The starting design was a nanobody that reached all three of its CDR loops toward its target, a DUF411 domain-containing protein from Synechococcales. Structures and outcomes here are all computed, with a prediction rather than an experiment deciding each verdict.

Target sequence: MTAYRTASCGCCKGWLDHLRANGFSVKDHVVADLEAVKSSLNVPGDLASCHTAKVAGFVIEGHVPAEAIDQLLRQRPAVVGIAVPGMPLGSPGMESSLRSESYTVYSFGRDGSRRTFLQIEA

Starting nanobody: QVQLVETGGGLVQAGGSLRLSCAASGNISSILIMGWFRQAPGKQRELVAAISLLGGTEYADSVKGRFTISRDNTKGSVYLQMNSLKPEDTAVYYCAAIDQDSPYGEFSYWGRGTQVTVSS

Computed backbone of the complex, before any changes:
Amino acid sequence: MTAYRTASCGCCKGWLDHLRANGFSVKDHVVADLEAVKSSLNVPGDLASCHTAKVAGFVIEGHVPAEAIDQLLRQRPAVVGIAVPGMPLGSPGMESSLRSESYTVYSFGRDGSRRTFLQIEA
Amino acid sequence: QVQLVETGGGLVQAGGSLRLSCAASGNISSILIMGWFRQAPGKQRELVAAISLLGGTEYADSVKGRFTISRDNTKGSVYLQMNSLKPEDTAVYYCAAIDQDSPYGEFSYWGRGTQVTVSS
């Protein structure tokens, strides 16, 4: 898996650690122009987050849990990728000892349309 | 680059069991999904079972309850335990893999196959 981020992204490290703890081999690429990467990978602007990754032809946008990536790879739907918009508390790399939020992992197509892929409960 | 080699095929009577093994070599740390496909003469190749990096499994309806897939991520090995075999399970069985660079989640690596023949 290849992850793309800016040098200033601190929470990305926690997400990478989460993936590695779940057995994913992840290459961390610091890029000058993350927006160019997102555009070339067809990431919709309203789903964009602080980092972008690519695995087995799929795009992974934001703090997506390893469970969701594993389900994506098992099911192999006709989508560009999956995304967690924003930085929900309790998502991988955003852990809090006080609170976790429920959040949605969305799938998205080339036209930018989104669908619920997986619901994560607090 | 990943290479896959199947072993364990053969001739068995109906109701019997076989265990297929697949050994991966090369860049095994890049493998995400391992699976077994089969192809009977004159039929399309079909997915039998797949197993993800996190151990999630998928089975064809025709083999559920009879076949069990397992993997050793450290060795890059995948296994198929086939119980209660039927003549309709007769096919060439192929090991296959998806790695991190496989296009659009396709199985990009294939073994040469091993013959399984189930006699009545």
């Amino acid at each position: 898996m290849t992850a793309y981020r800016t040098a200033s992204c601190g929470c990305c490290k926690g997400w990478l650690d989460h993936l590695r703890a779940n057995g994913f081999s992840v290459k961390d690429h610091v890029v000058a122009d993350l927006e160019a990467v997102k555009s070339s990978l067809n990431v919709p602007g309203d789903l964009a987050s602080c980092h972008t990754a690519k695995v087995a032809g799929f795009v992974i946008e934001g703090h997506v849990p390893a469970e969701a990536i594993d389900q994506l790879l098992r099911q192999r739907p006709a989508v560009v990728g999956i995304a967690v918009p924003g930085m929900p508390l309790g998502s991988p790399g955003m852990e809090s000892s006080l609170r976790s939020e429920s959040y949605t992992v969305y799938s998205f197509g080339r036209d930018g349309s989104r669908r619920t892929f997986l619901q994560i409960e607090a | 680059q990943v290479q896959l080699v199947e072993t364990g095929g053969g001739l068995v009577q109906a109701g019997g069991s076989l265990r297929l093994s697949c050994a991966a070599s090369g860049n095994i740390s890049s493998i995400l999904i391992m699976g077994w496909f089969r192809q009977a003469p004159g039929k399309q190749r079909e997915l039998v079972a797949a197993i993800s990096l996190l151990g999630g499994t998928e089975y064809a309806d025709s083999v559920k309850g009879r076949f069990t897939i397992s993997r050793d991520n450290t060795k890059g090995s995948v296994y198929l335990q086939m119980n209660s075999l039927k003549p309709e399970d007769t096919a060439v069985y192929y090991c296959a893999a998806i790695d991190q660079d496989s296009p659009y989640g396709e199985f990009s690596y294939w073994g040469r196959g091993t013959q399984v023949t189930v006699s009545s």

Residues are numbered straight along each chain, not by an antibody scheme. In CDR1, L32 rested against the target's F24 and L73, and I33 also touched L73. In CDR2, S52 and the backbone of L54 hydrogen-bonded to the target's helical D70, L53 covered its G23 and F24, and E58 formed a salt bridge with its R74. CDR3 relied largely on backbone hydrogen bonds, linking Q100, S102 and G105 to the target's loop at A56 and G57. Each variant was compared with its parent, the best design up to that point.

The first swap was I33→R, at the CDR1 isoleucine beside the target's L73. In summary, it was a predicted setback. The arginine still met L73 and also reached the target's R74. Binder Y104 gained a backbone bond to target A56, but the E58 salt bridge disappeared, as did backbone bonds from L54 and G105. Placing one positive charge beside another may have unsettled the interface.

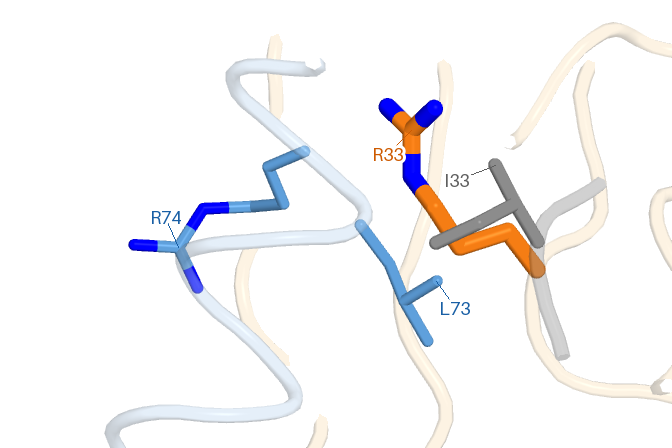
I33→R beside the target's L73 and R74, with the old side chain in gray, the new one in orange and target residues in blue. Each close-up shows one of several predicted models, with close polar atoms joined by dashes; the text goes by what most predictions agree on, which may be fewer bonds.

L53→V shortened the CDR2 leucine lying over the target's G23 and F24. It gave a worse binder in the prediction. Valine touched the same residues, but neighboring L54 lost its backbone bond to target D70. A shorter side chain that branches close to the backbone may have kept its contacts only by shifting the loop.

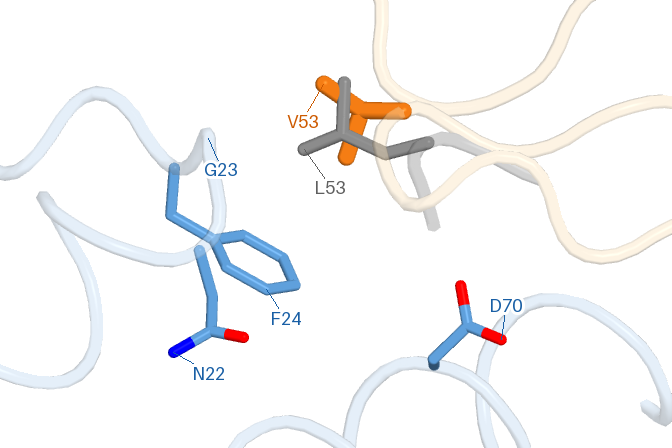
L53→V with the target's N22, G23, F24 and D70.

Next door, L54→K replaced a leucine nestled against the target's N22, A66 and D70. The model reported impaired binding. Lysine hydrogen-bonded to N22 but gave up the leucine's packing and its backbone bond to D70, while binder L53 slipped off target F24. Despite the acidic residues nearby, this spot seemed to suit nonpolar bulk better than a positive charge.

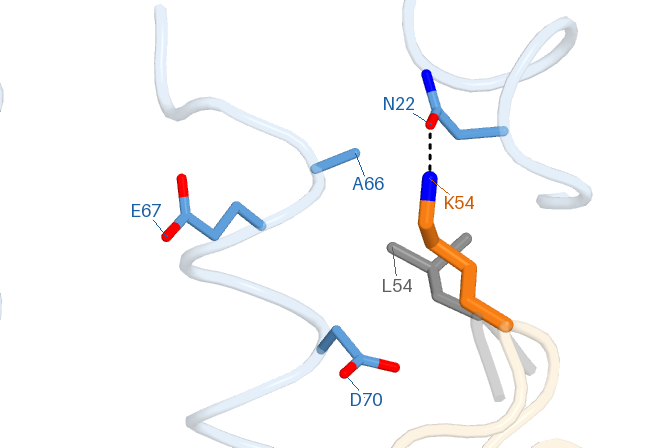
L54→K among the target's N22, A66, E67 and D70.

S29→Y and S52→N came together. In CDR1, S29 only grazed the target's S25, whereas S52 bonded to its D70 and leaned on its R74. The computed call was greatly weakened binding. The nanobody could no longer be placed reliably, leaving no new contacts to interpret. Disturbing the serine's bond to D70 is a plausible cause, though neither swap was tested alone.

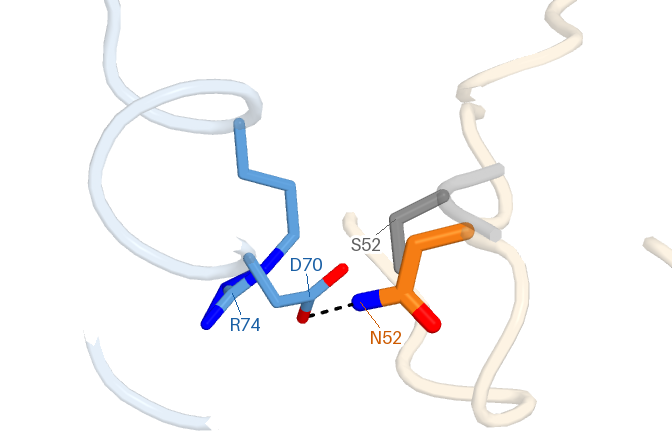
S52→N with the target's D70 and R74.

G56→H added a side chain in CDR2, where glycine had hardly touched the target's D70 and R74. When it was introduced, predicted binding improved, and this variant became the parent. Histidine hydrogen-bonded to the target's E67 and settled against both E67 and R74. Binder L54 also reached E67 and binder I98 met target R76, although the E58 salt bridge was lost. A polar ring probably suited this charged helix face because it could fill empty space and form a hydrogen bond at once.

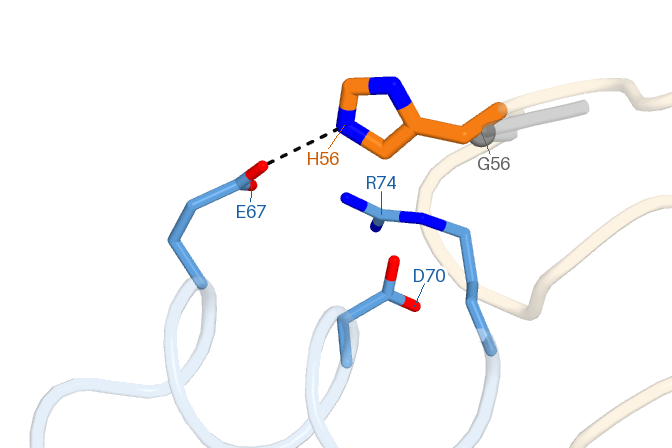
G56→H with the target's E67, D70 and R74.

S29→H and F107→Q changed two peripheral residues, one brushing the target's S25 and the other, in CDR3, brushing its R76. The prediction amounted to a large setback. Histidine stayed at the fringe, and glutamine found no lasting contact. Binder Q100 picked up target S25, but I98 and G105 lost their hold on R76, and L54 left target N22. Perhaps F107 had supported the shape of CDR3, but the two effects could not be separated.

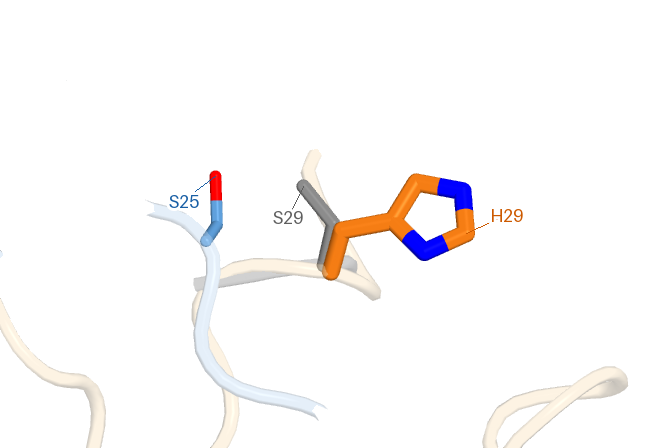
S29→H near the target's S25.

Q100→D altered a CDR3 glutamine that lay against the target's M1, hydrogen-bonded to that residue's backbone and shared a backbone bond with target A56. The result was a better predicted binder, which took over as parent with H56 retained. Aspartate kept both bonds and shed the packing against M1. The contacts alone do not explain the gain, though a shorter, less flexible side chain might hold the same bond at a lower cost.

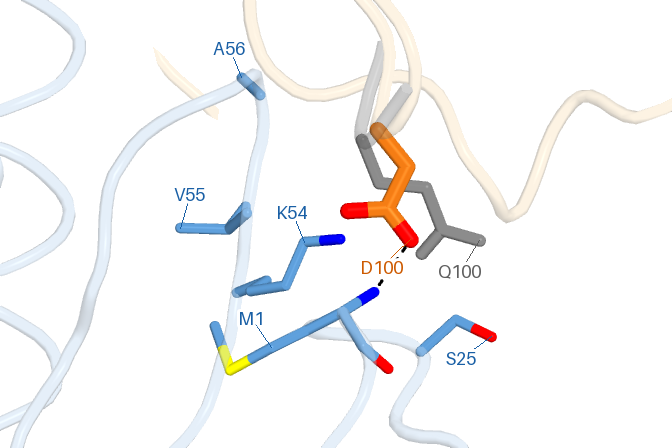
Q100→D with the target's M1, S25, K54, V55 and A56.

L53→F was then combined with H56→D. The leucine had covered the target's G23 and F24, and the histidine had engaged its E67 and R74. Modelled binding was severely impaired, and no dependable arrangement of the complex emerged. Aspartate would bring a negative charge close to the target's E67 and D70, while phenylalanine might crowd G23 and F24. Either could have been responsible.

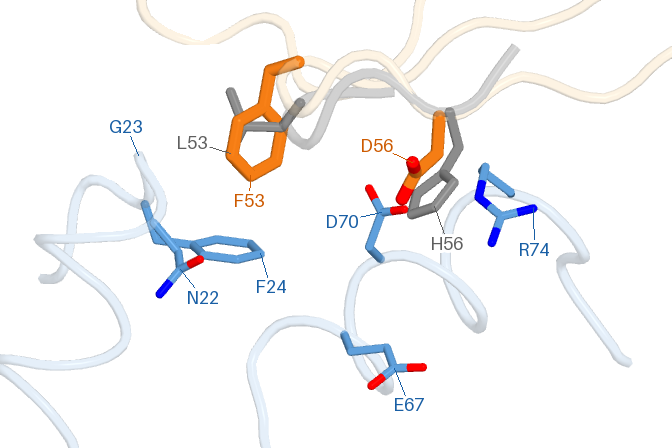
L53→F and H56→D with the target's N22, G23, F24, E67, D70 and R74.

Another variant paired L53→F, over the target's G23 and F24, with F107→L, at the edge of its R76. The call was for much weaker predicted binding than the parent's. Again the model could not settle on a pose. The shared phenylalanine at 53 is a natural suspect, but F107 had also been replaced in an earlier poor variant, so the cause remained open.

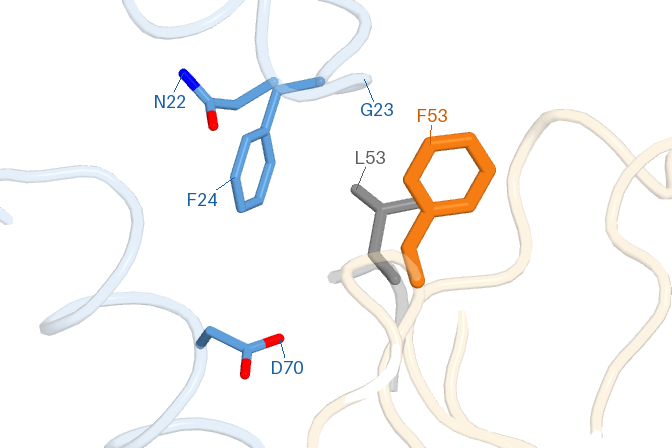
L53→F with the target's N22, G23, F24 and D70.

D100→W put a large ring in place of the aspartate bonded to the backbones of the target's M1 and A56. With it in the parent, predicted binding fell sharply. Tryptophan spread across the target's M1, S25 and K27 and kept the backbone link to A56, but lost the bond to M1. Glutamine and aspartate had both made that bond, suggesting that it mattered more here than extra covered surface.

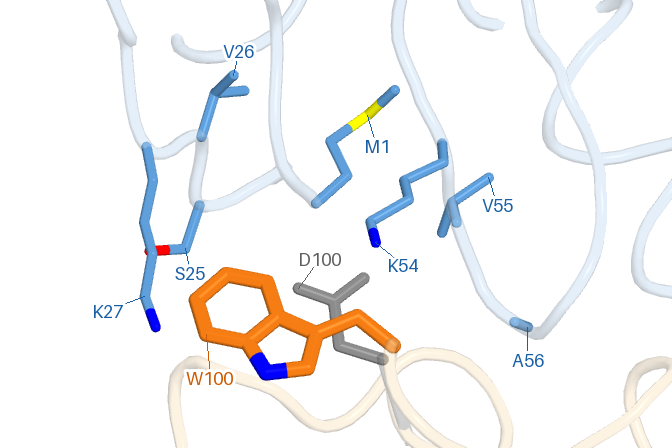
D100→W with the target's M1, S25, K27 and A56.

S29→F was tried alone, at the serine skimming the target's S25. The computed verdict was neutral, and the parent stayed. Phenylalanine made no more contact than serine had. This tolerance for a ring hints that the earlier variants with tyrosine or histidine here suffered from their partner swaps, though it does not prove it.

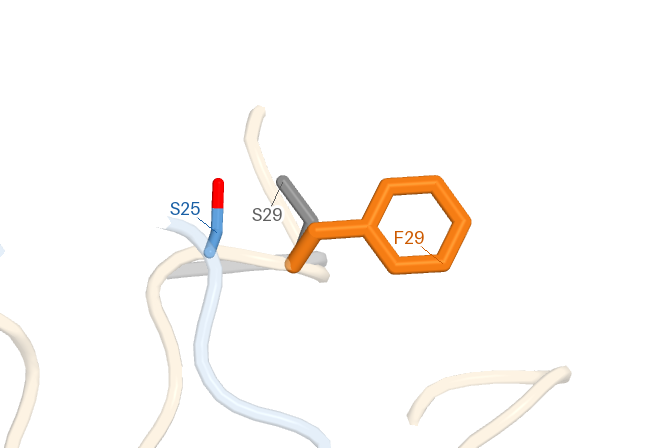
S29→F near the target's S25.

L54→G removed a side chain that, in this parent, lay against the target's E67 and D70. It produced a far worse predicted binder. The backbone bond to D70 survived, but binder L53 lost target G23, and binder H56 let go of E67 and bonded to D70 instead. Together with the lysine result, this suggests that the leucine both filled space and held its neighbors in position.

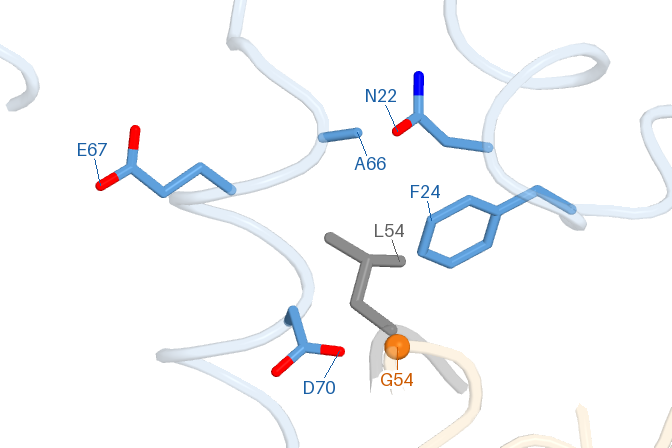
L54→G with the target's N22, F24, A66, E67 and D70.

I98→Q and Y104→R were made together in CDR3. The isoleucine had touched the target's R76, and the tyrosine had shared a backbone bond with its A56. The model returned improved binding, so both swaps joined H56 and D100 in the new parent. Glutamine lay against the target's L73 and hydrogen-bonded to its backbone. Arginine only skirted the target's A56, G57, F58 and R76, without the tyrosine's backbone bond, and binder G105 lost its bond to R76. The new glutamine bond is an appealing explanation, but the credit belongs to the pair.

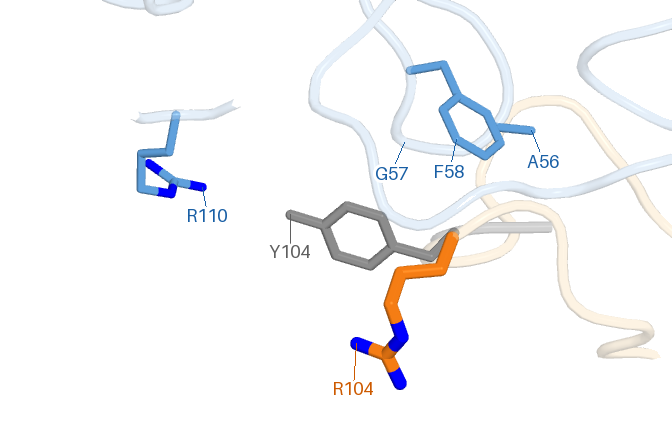
Y104→R with the target's A56, G57, F58 and R110.

G105→P changed the CDR3 glycine whose backbone bonded to the target's A56. Predicted binding was called far weaker. Proline lost that bond and merely brushed the target's R76, while binder Q98 came away from target L73 and binder L32 from target V55. Proline has no backbone NH to donate and restricts how a loop can bend, either of which could account for the disruption.

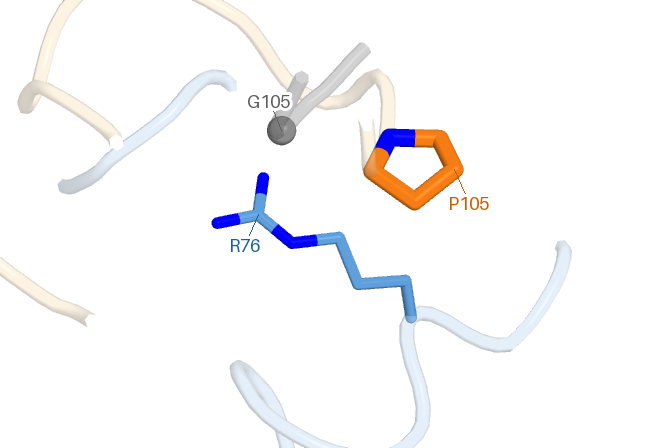
G105→P near the target's R76, with the old binder laid onto the new pose.

S102→T added a methyl group to a CDR3 serine that by now only lightly touched the target's A56 and G57. When it was introduced, predicted binding weakened. Threonine stayed just as peripheral, and binder D100 even gained a bond to the backbone of target A56, so the contacts offer no explanation.

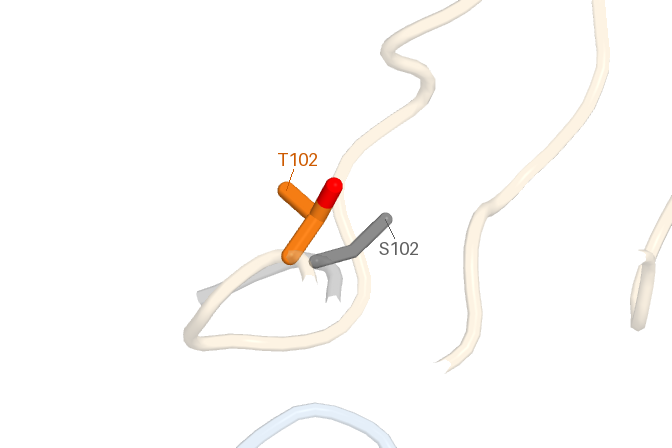
S102→T, with no target residue close enough to be drawn.

The best design overall carried G56→H, I98→Q, Q100→D and Y104→R. It had a confidently modelled interface and was predicted to bind far better than the starting nanobody.

Final nanobody: QVQLVETGGGLVQAGGSLRLSCAASGNISSILIMGWFRQAPGKQRELVAAISLLGHTEYADSVKGRFTISRDNTKGSVYLQMNSLKPEDTAVYYCAAQDDDSPRGEFSYWGRGTQVTVSS

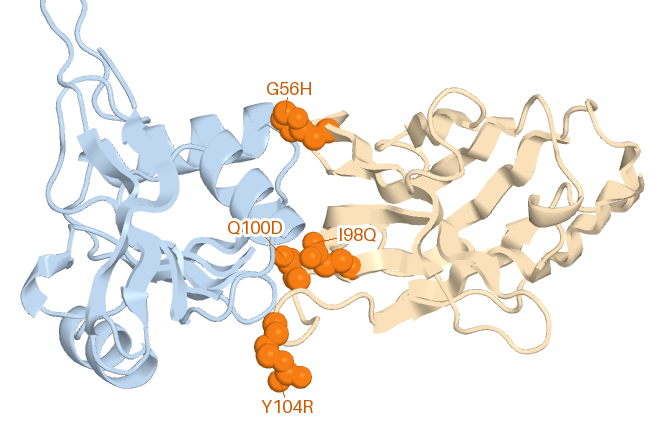
The whole final complex, with the target in pale blue, the binder in pale orange and the side chains that differ from the start as orange spheres.

For this target, the predictions favor a nonpolar core with well-placed hydrogen bonds around it. Binder L32 and I33 cover the patch formed by the target's F24, V55 and L73. In CDR2, leucine was the best residue tried at both 53 and 54, over the target's G23 and F24 and along its helix from A66 to D70. Beside them, the favored arrangement has a small serine at 52 bonding to target D70 and a histidine at 56 bonding to target E67.

In CDR3, the predictions favor polar groups that meet the target's backbone: aspartate at 100 for M1, glycine at 105 for A56, and glutamine at 98 for L73, tested only alongside arginine at 104. They disfavor a positive charge at binder positions 33 or 54, trimming either CDR2 leucine, tryptophan at 100, threonine at 102 and proline at 105. Replacing S52 or F107, or using phenylalanine at 53 or aspartate at 56, also calls for caution, although those swaps fared badly only in pairs and were never isolated.